Substitutions in a minibinder against a Flavobacterium DinB family protein

The target is a DinB family protein from Flavobacterium.

Target sequence: MNRQGAVGALLDIYEQTISDLKNVIKDISDNDLTKILDKKTTNEDCRSIQTILTHVVSSGYSYAISIHNYKENNVERPEKILRLTIAEYLNDLTDVFAFTENVFKEIKDDELEQPVNSLKMQTSWGQCYDIEQITEHAIVHILRHKRQIERMKRDKL

Starting binder sequence: MRERFLRLLIRLAYRKKNPSIIKVAERLYERVKEYDDDDDDDDEIYSDLEIIISNKLKNYDDFDIIK

Modelled complex:
Amino acid sequence: MNRQGAVGALLDIYEQTISDLKNVIKDISDNDLTKILDKKTTNEDCRSIQTILTHVVSSGYSYAISIHNYKENNVERPEKILRLTIAEYLNDLTDVFAFTENVFKEIKDDELEQPVNSLKMQTSWGQCYDIEQITEHAIVHILRHKRQIERMKRDKL
Amino acid sequence: MRERFLRLLIRLAYRKKNPSIIKVAERLYERVKEYDDDDDDDDEIYSDLEIIISNKLKNYDDFDIIK
Repeated sequence: MNRQGAVGALLDIYEQTISDLKNVIKDISDNDLTKILDKKTTNEDCRSIQTILTHVVSSGYSYAISIHNYKENNVERPEKILRLTIAEYLNDLTDVFAFTENVFKEIKDDELEQPVNSLKMQTSWGQCYDIEQITEHAIVHILRHKRQIERMKRDKL
Repeated sequence: MRERFLRLLIRLAYRKKNPSIIKVAERLYERVKEYDDDDDDDDEIYSDLEIIISNKLKNYDDFDIIK
């Protein structure tokens, strides 16, 4: 489905990155999902495909909830869940995109950019983002972790 | 792949096809540079974006605009 406008372009690109990630993980066995592949890292999110995917899903909700809370009040981030099956992560990725799509239903193209920094969202990593910037961050976030998982599949599995 | 992505943006801006996708693509180009502390993967990310954006533009075109 092709959407209209700048909001539509963002959502179409984001949806495709989600689909591409799903295609990368769908053939990973449940046993390989939980393998600890980087024992040296202190970043718990990077130790296994399981923890990377939990991080991706949780971050996707965080970005969408930041946008929602910028417009309205206080939706809490869902709890992180370590899934034991690839099938559950495929569902989670579908669900986080659907949640994001619902958040964008009330957002018009002229609301994507905020030129006044004091009116932008403050991210937990020290950036001031408008709605377009946080959504672009979400898109790149998917692509980087997709490539991370691709490298793990190639090199460590 | 960064250079090929930039050439795609220039061609599309010149032809003014689907300005919303062009705007988003320009912003994504800059976001890749700003987001990641690890620059070694940028060429892969630009390659992924080029494929996604090119395929999306084919869905909006009457004919193939890439020759």

All structures and binding effects described here are computed, and none is measured.

The first mutant, carrying Lys56Phe and Tyr60Met, is predicted to bind far less strongly than the starting design. In the binder's third helix, Lys56 forms a salt bridge with target Asp12 and a hydrogen bond with target Asn2, against which Tyr60 also rests. Phenylalanine can form neither bond, but the mutant has no reliable modelled position on the target, and either substitution could be responsible.

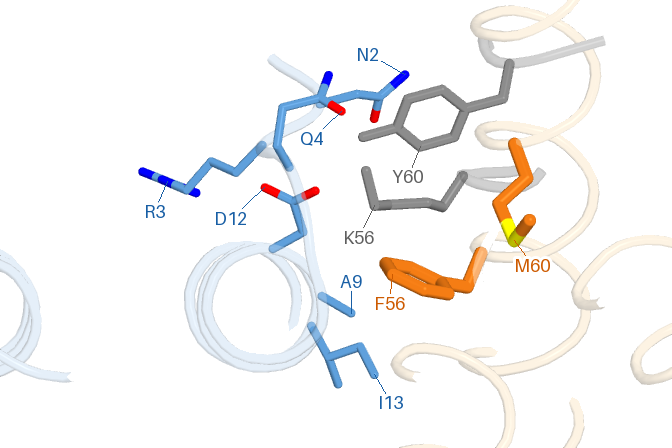
Lys56Phe and Tyr60Met near target Asn2 and Asp12, with old side chains gray, new ones orange and target residues blue. Here and below, any dashes link polar atoms that lie close in one sampled model; only those that persist from model to model count as bonds in the text.

There is reason to expect that Arg31Lys with Lys56Ala makes binding much weaker. Arg31, in the second helix, pairs with target Glu136, hydrogen-bonds to target Tyr129 and lies along target Gln133, His137 and Val140. Lysine keeps the charge without the flat guanidinium group, while alanine cannot pair with target Asp12. Either loss may explain why no convincing complex emerges.

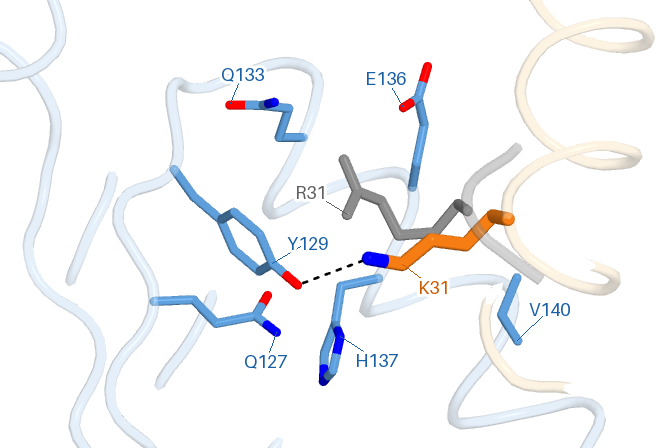
Arg31Lys beside target Tyr129, Gln133 and Glu136.

Combining Leu49Val with Lys56Ala greatly reduces predicted binding. Leu49, in the third helix, touches target Leu143, and the shorter valine may fall short of it. The mutant cannot be placed with confidence, and since Lys56 is again replaced, the effect of valine itself is unknown.

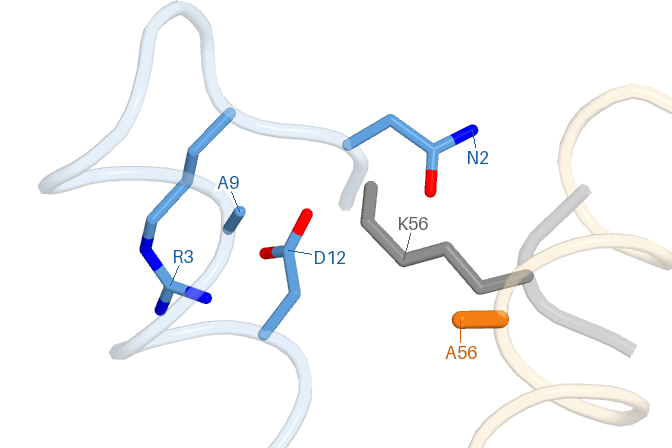
Lys56Ala near target Asn2 and Asp12.

Asp48Val seems to diminish affinity sharply, leaving no dependable model of the complex. Asp48, in the third helix, rests on target Leu143 and forms salt bridges with target Lys146 and Arg147. Valine offers these basic residues no counter-charge, which suggests that the position needs more than hydrophobic contact.

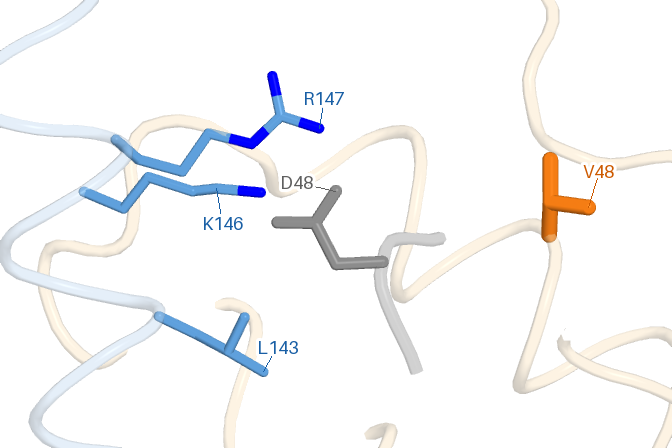
Asp48Val, overlaid on the earlier design's pose, beside target Leu143, Lys146 and Arg147.

The mutant with Leu49Lys and Tyr60Phe is computed to bind far less strongly than the best design so far, still the starting sequence. It brings a charge next to the hydrophobic target Leu143 and removes the hydroxyl from the ring beside target Asn2. The charge looks the harsher change, but with no settled binding mode and no separate test, that remains an inference.

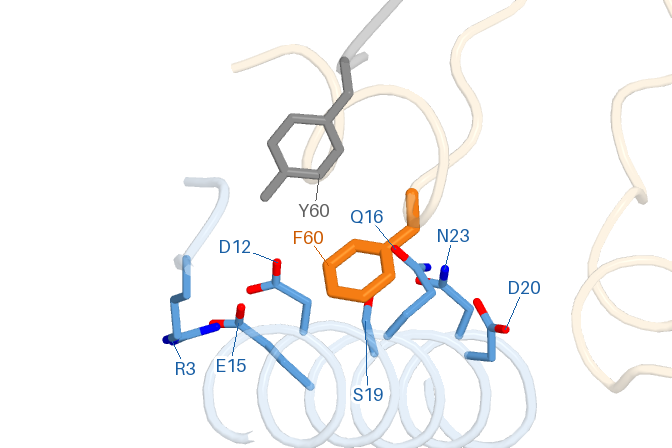
Tyr60Phe, overlaid on the earlier design's pose, with target Asp12, Glu15 and Gln16.

Arg27Glu together with Ile53Arg is expected to make binding much weaker. Arg27, in the second helix, forms salt bridges with target Glu113 and Glu132 and lies against target Glu136, so a glutamate here would probably be repelled. Ile53, in the third helix, only grazes target Ile13, although a bulky, charged replacement could also contribute. The arrangement of the complex becomes uncertain.

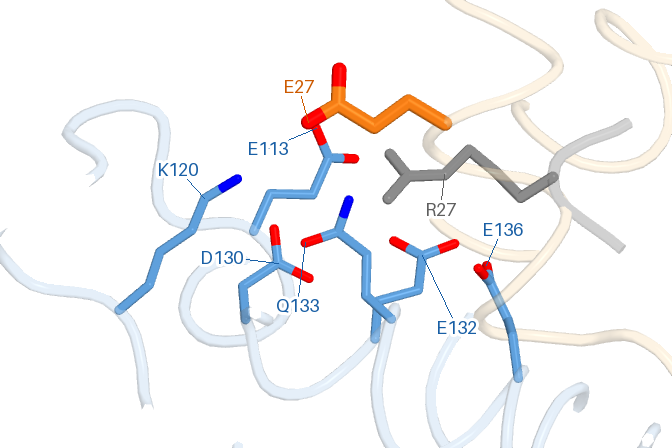
Arg27Glu, overlaid on the earlier design's pose, facing target Glu113, Glu132 and Glu136.

Lys23Arg improves predicted binding. Lysine at this second-helix position pairs only with target Glu113, whereas arginine also reaches target Glu132, plausibly because its broad guanidinium group can span neighbouring carboxylates. Binder Arg27 gives up its own salt bridge to Glu113, and binder Val24 gains contact with target Ile13. This mutant becomes the best design so far.

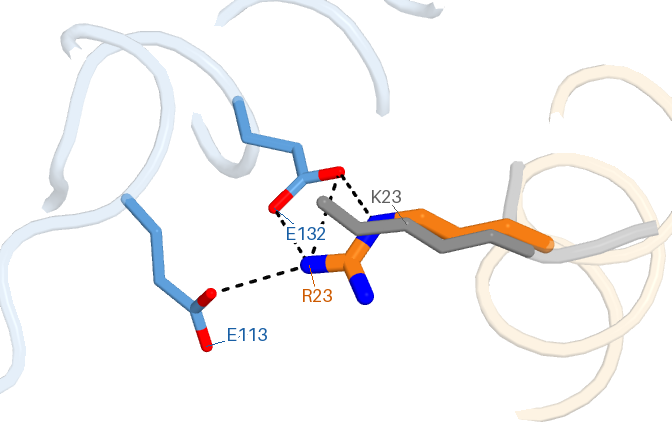
Lys23Arg with target Glu113 and Glu132.

Arg31Pro appears to lower affinity severely, and the model finds no trustworthy placement. Arginine's salt bridge with target Glu136 is impossible for proline, which also lacks a backbone amide hydrogen and tends to break helices. The result may therefore reflect damage to the second helix as much as lost contacts.

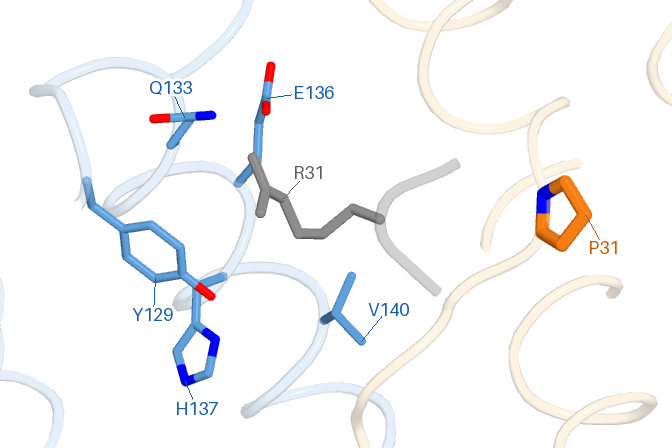
Arg31Pro, overlaid on the earlier design's pose, near target Gln133, Glu136 and His137.

The mutant with Val24Leu and Asp36Gly is predicted to bind more strongly than the best design so far. In the second helix, Leu24 keeps valine's contacts with target Ala9, Leu10 and Ile13 and extends to target Glu136. In the following loop, Asp36 has no lasting contact, while Gly36 brushes target Arg144. Binder Tyr35 gains target Tyr129 and stops resting on Arg144, and binder Arg31 withdraws from target His137 and Val140. Fuller packing and a more pliable loop could each help, and both substitutions are carried forward.

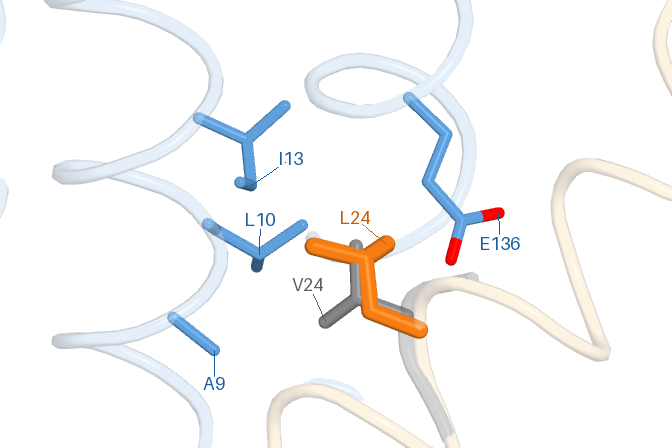
Val24Leu against target Ala9, Leu10, Ile13 and Glu136.

Tyr35Gly with Asp48Leu is expected to weaken binding greatly, and yields no well-defined complex. The loop residue Tyr35 now covers target Tyr129, Gln133, Glu136, His137 and Val140, and hydrogen-bonds to Glu136. Glycine removes that whole side chain, while leucine removes the charge facing target Lys146 and Arg147. The earlier Asp48Val result suggests that the second change could suffice.

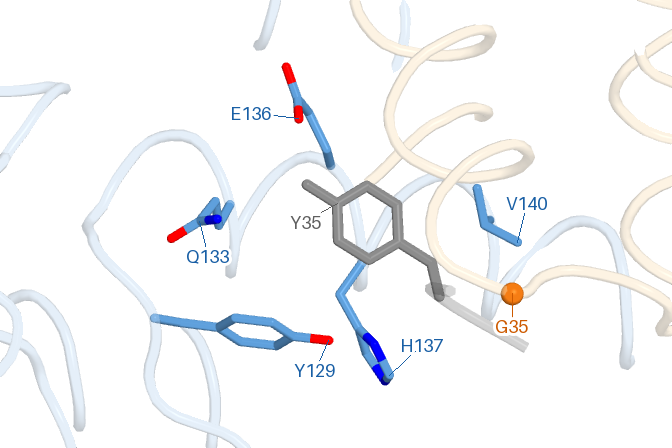
Tyr35Gly, overlaid on the earlier design's pose, near target Tyr129, Glu136 and His137.

Ser20Asn does essentially nothing to predicted binding. Ser20, in the second helix, touches target Gly5 and hydrogen-bonds to the backbone of target Ala6. Asparagine lies against both without that bond, and new contacts elsewhere, such as binder Val32 with target Val140, may compensate. Serine is kept.

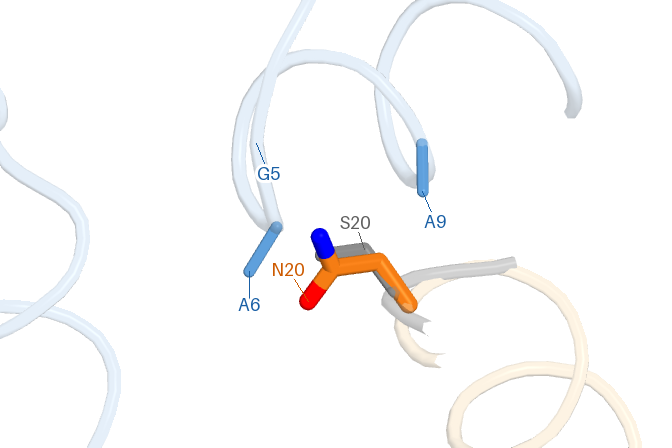
Ser20Asn beside target Gly5 and Ala6.

Leu28Val with Lys33Arg seems to cause a large loss of affinity. Both lie in the second helix, where Leu28 rests on target Glu136 and Lys33 only skims target Arg144. Valine is shorter and less suited to a helix, and arginine keeps a positive charge near another. No reliable structure is available to distinguish these effects.

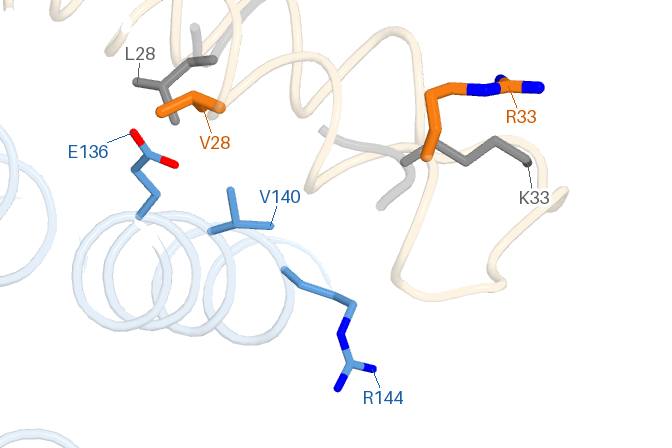
Leu28Val and Lys33Arg with target Glu136, Val140 and Arg144.

The Lys56Tyr mutant is modelled as binding less strongly than the best design so far. Lys56 by now simply lies against target Asp12, whereas tyrosine also touches target Asn2 and Ile13. The wider contact does not account for the decline. A positive charge near Asp12 may help even without a steady salt bridge, which would also fit the earlier phenylalanine and alanine mutants.

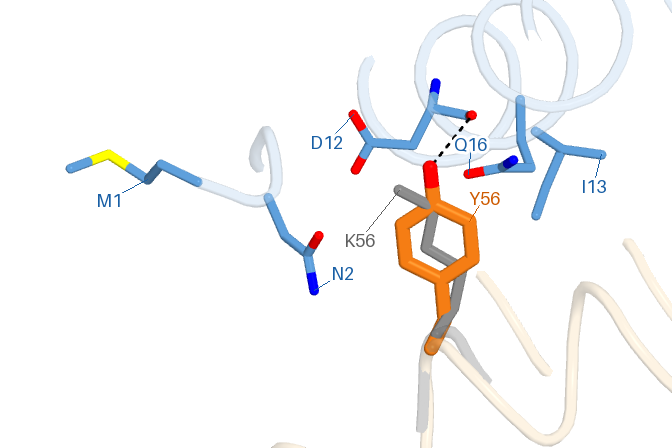
Lys56Tyr near target Asn2, Asp12 and Ile13.

There is reason to expect that Glu44Trp with Ile45Tyr makes binding far weaker. In the third helix, Glu44 pairs with target Arg151 and lies along target Arg147, while Ile45 fits against target Leu143 and Arg144. The aromatic replacements remove a charge and add considerable bulk, either of which could explain the lack of a credible complex.

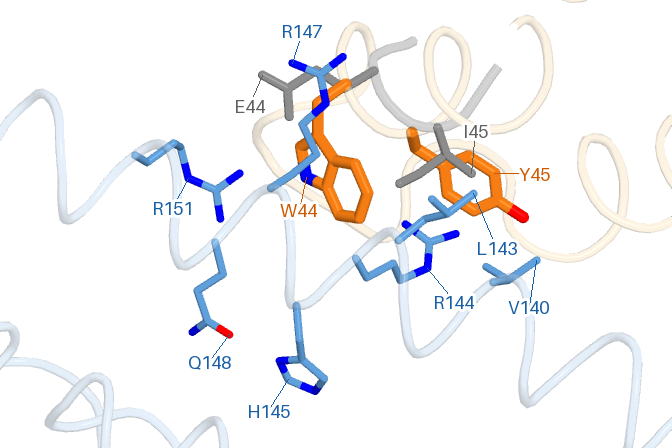
Glu44Trp and Ile45Tyr, overlaid on the earlier design's pose, near target Leu143, Arg144, Arg147 and Arg151.

Asp48Asn reduces predicted binding. Asparagine is close to aspartate in shape, yet it loses the salt bridges to target Lys146 and Arg147 and keeps only faint contact with target Leu143 and Lys146. New interactions, including a salt bridge from binder Glu44 to target Arg154, do not make up the difference. Taken with the valine and leucine mutants, this points to the negative charge as the useful feature.

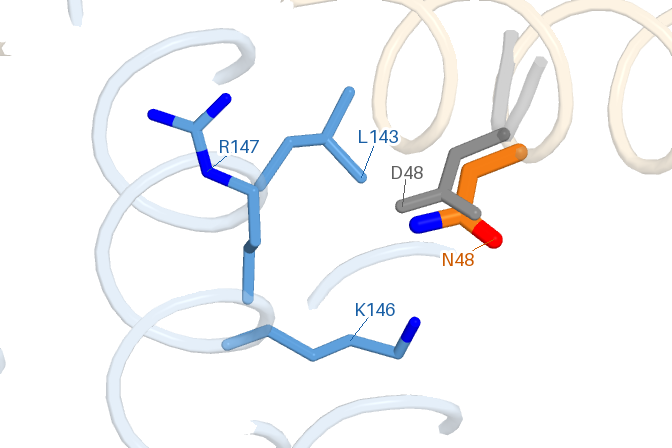
Asp48Asn beside target Leu143, Lys146 and Arg147.

Leu28Ala with Glu44Lys appears to diminish affinity greatly, with no clear binding mode. Alanine removes most of the side chain that meets target Glu136, and lysine sets a positive charge against target Arg147 and Arg151. Both positions have changed only alongside others, so their separate importance is unresolved.

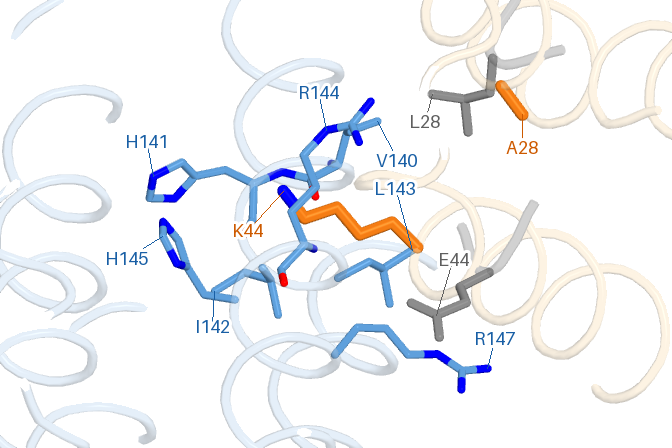
Glu44Lys and Leu28Ala, overlaid on the earlier design's pose, with target Val140, Arg144 and Arg147.

The mutant with Asp37Gly and Phe63Glu is computed to bind more strongly than the best design so far. Loop position 37 only brushes target Arg144, before and after. In the third helix, Phe63 has no consistent partner, whereas Glu63 hydrogen-bonds to target Asn2. This bond is a plausible contributor, though added loop flexibility may also matter, and both substitutions are retained.

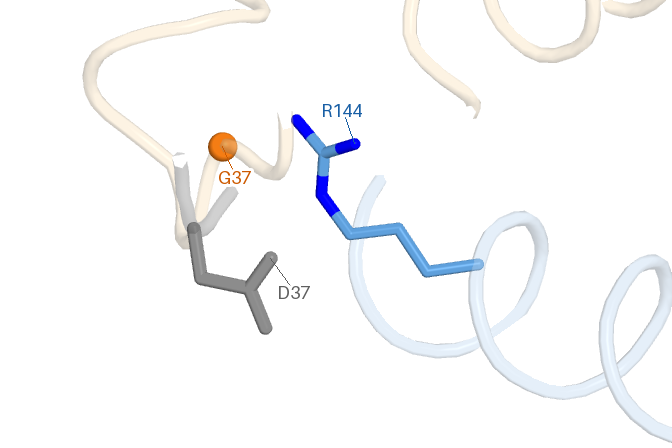
Asp37Gly near target Arg144.

Ile52Val is expected to weaken binding. Either residue at this third-helix position contacts target Ile13 and Gln16, and the mutant adds a contact between binder Ile53 and target Ile13. The contacts alone do not explain the loss, although valine, one carbon smaller, may fill the space less well.

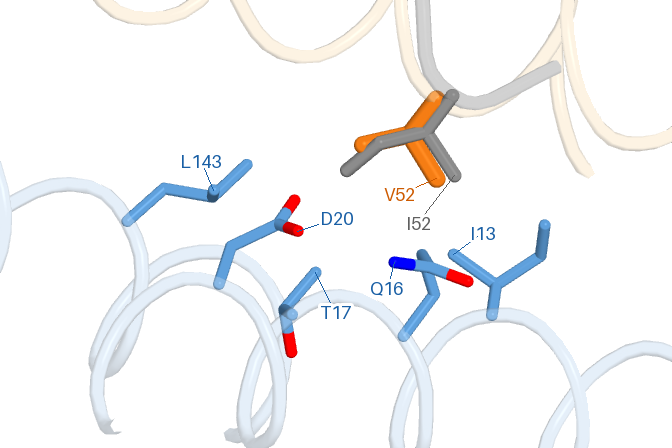
Ile52Val against target Ile13 and Gln16.

The best design overall carries Lys23Arg, Val24Leu, Asp36Gly, Asp37Gly and Phe63Glu. It is predicted to bind far better than the starting design, through a confidently modelled interface.

Final binder sequence: MRERFLRLLIRLAYRKKNPSIIRLAERLYERVKEYGGDDDDDDEIYSDLEIIISNKLKNYDDEDIIK

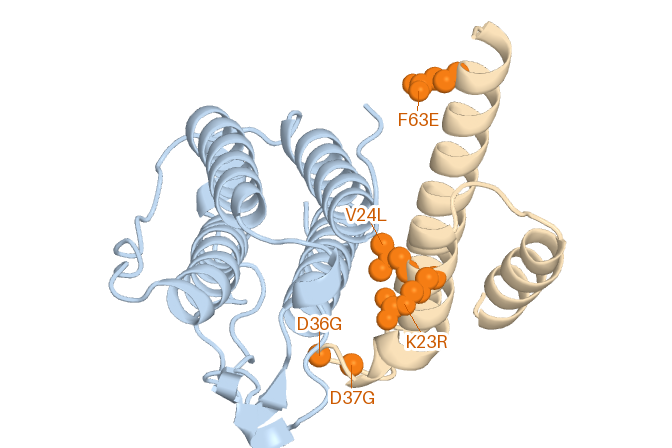
The final complex, with the target pale blue, the binder pale orange and side chains that differ from the start as orange spheres.

The predictions favor a binder that matches oppositely charged patches of the target and fills the hydrophobic surface between them. Arginines at binder positions 23 and 27 suit target Glu113, Glu132 and Glu136. Acidic residues at 41, 42, 44 and 48 suit target Arg144, Lys146, Arg147 and Arg151, with the clearest evidence for Asp48. Between these patches, binder Leu24 and Ile52 cover target Ile13, and binder Ile45 and Leu49 cover target Leu143. The preferred design also keeps Leu28 and Tyr35 against target Glu136 and Lys56 beside target Asp12, with loop glycines at 36 and 37 and a hydrogen-bond acceptor at 63 for target Asn2. Position 20 accepts serine or asparagine. The predictions argue against neutralizing Asp48, shortening Ile52, or placing tyrosine at 56 or proline at 31. Less directly, since these changes came in pairs, they discourage reversing the charges at 27 and 44 or trimming the side chains at 28, 35 and 49.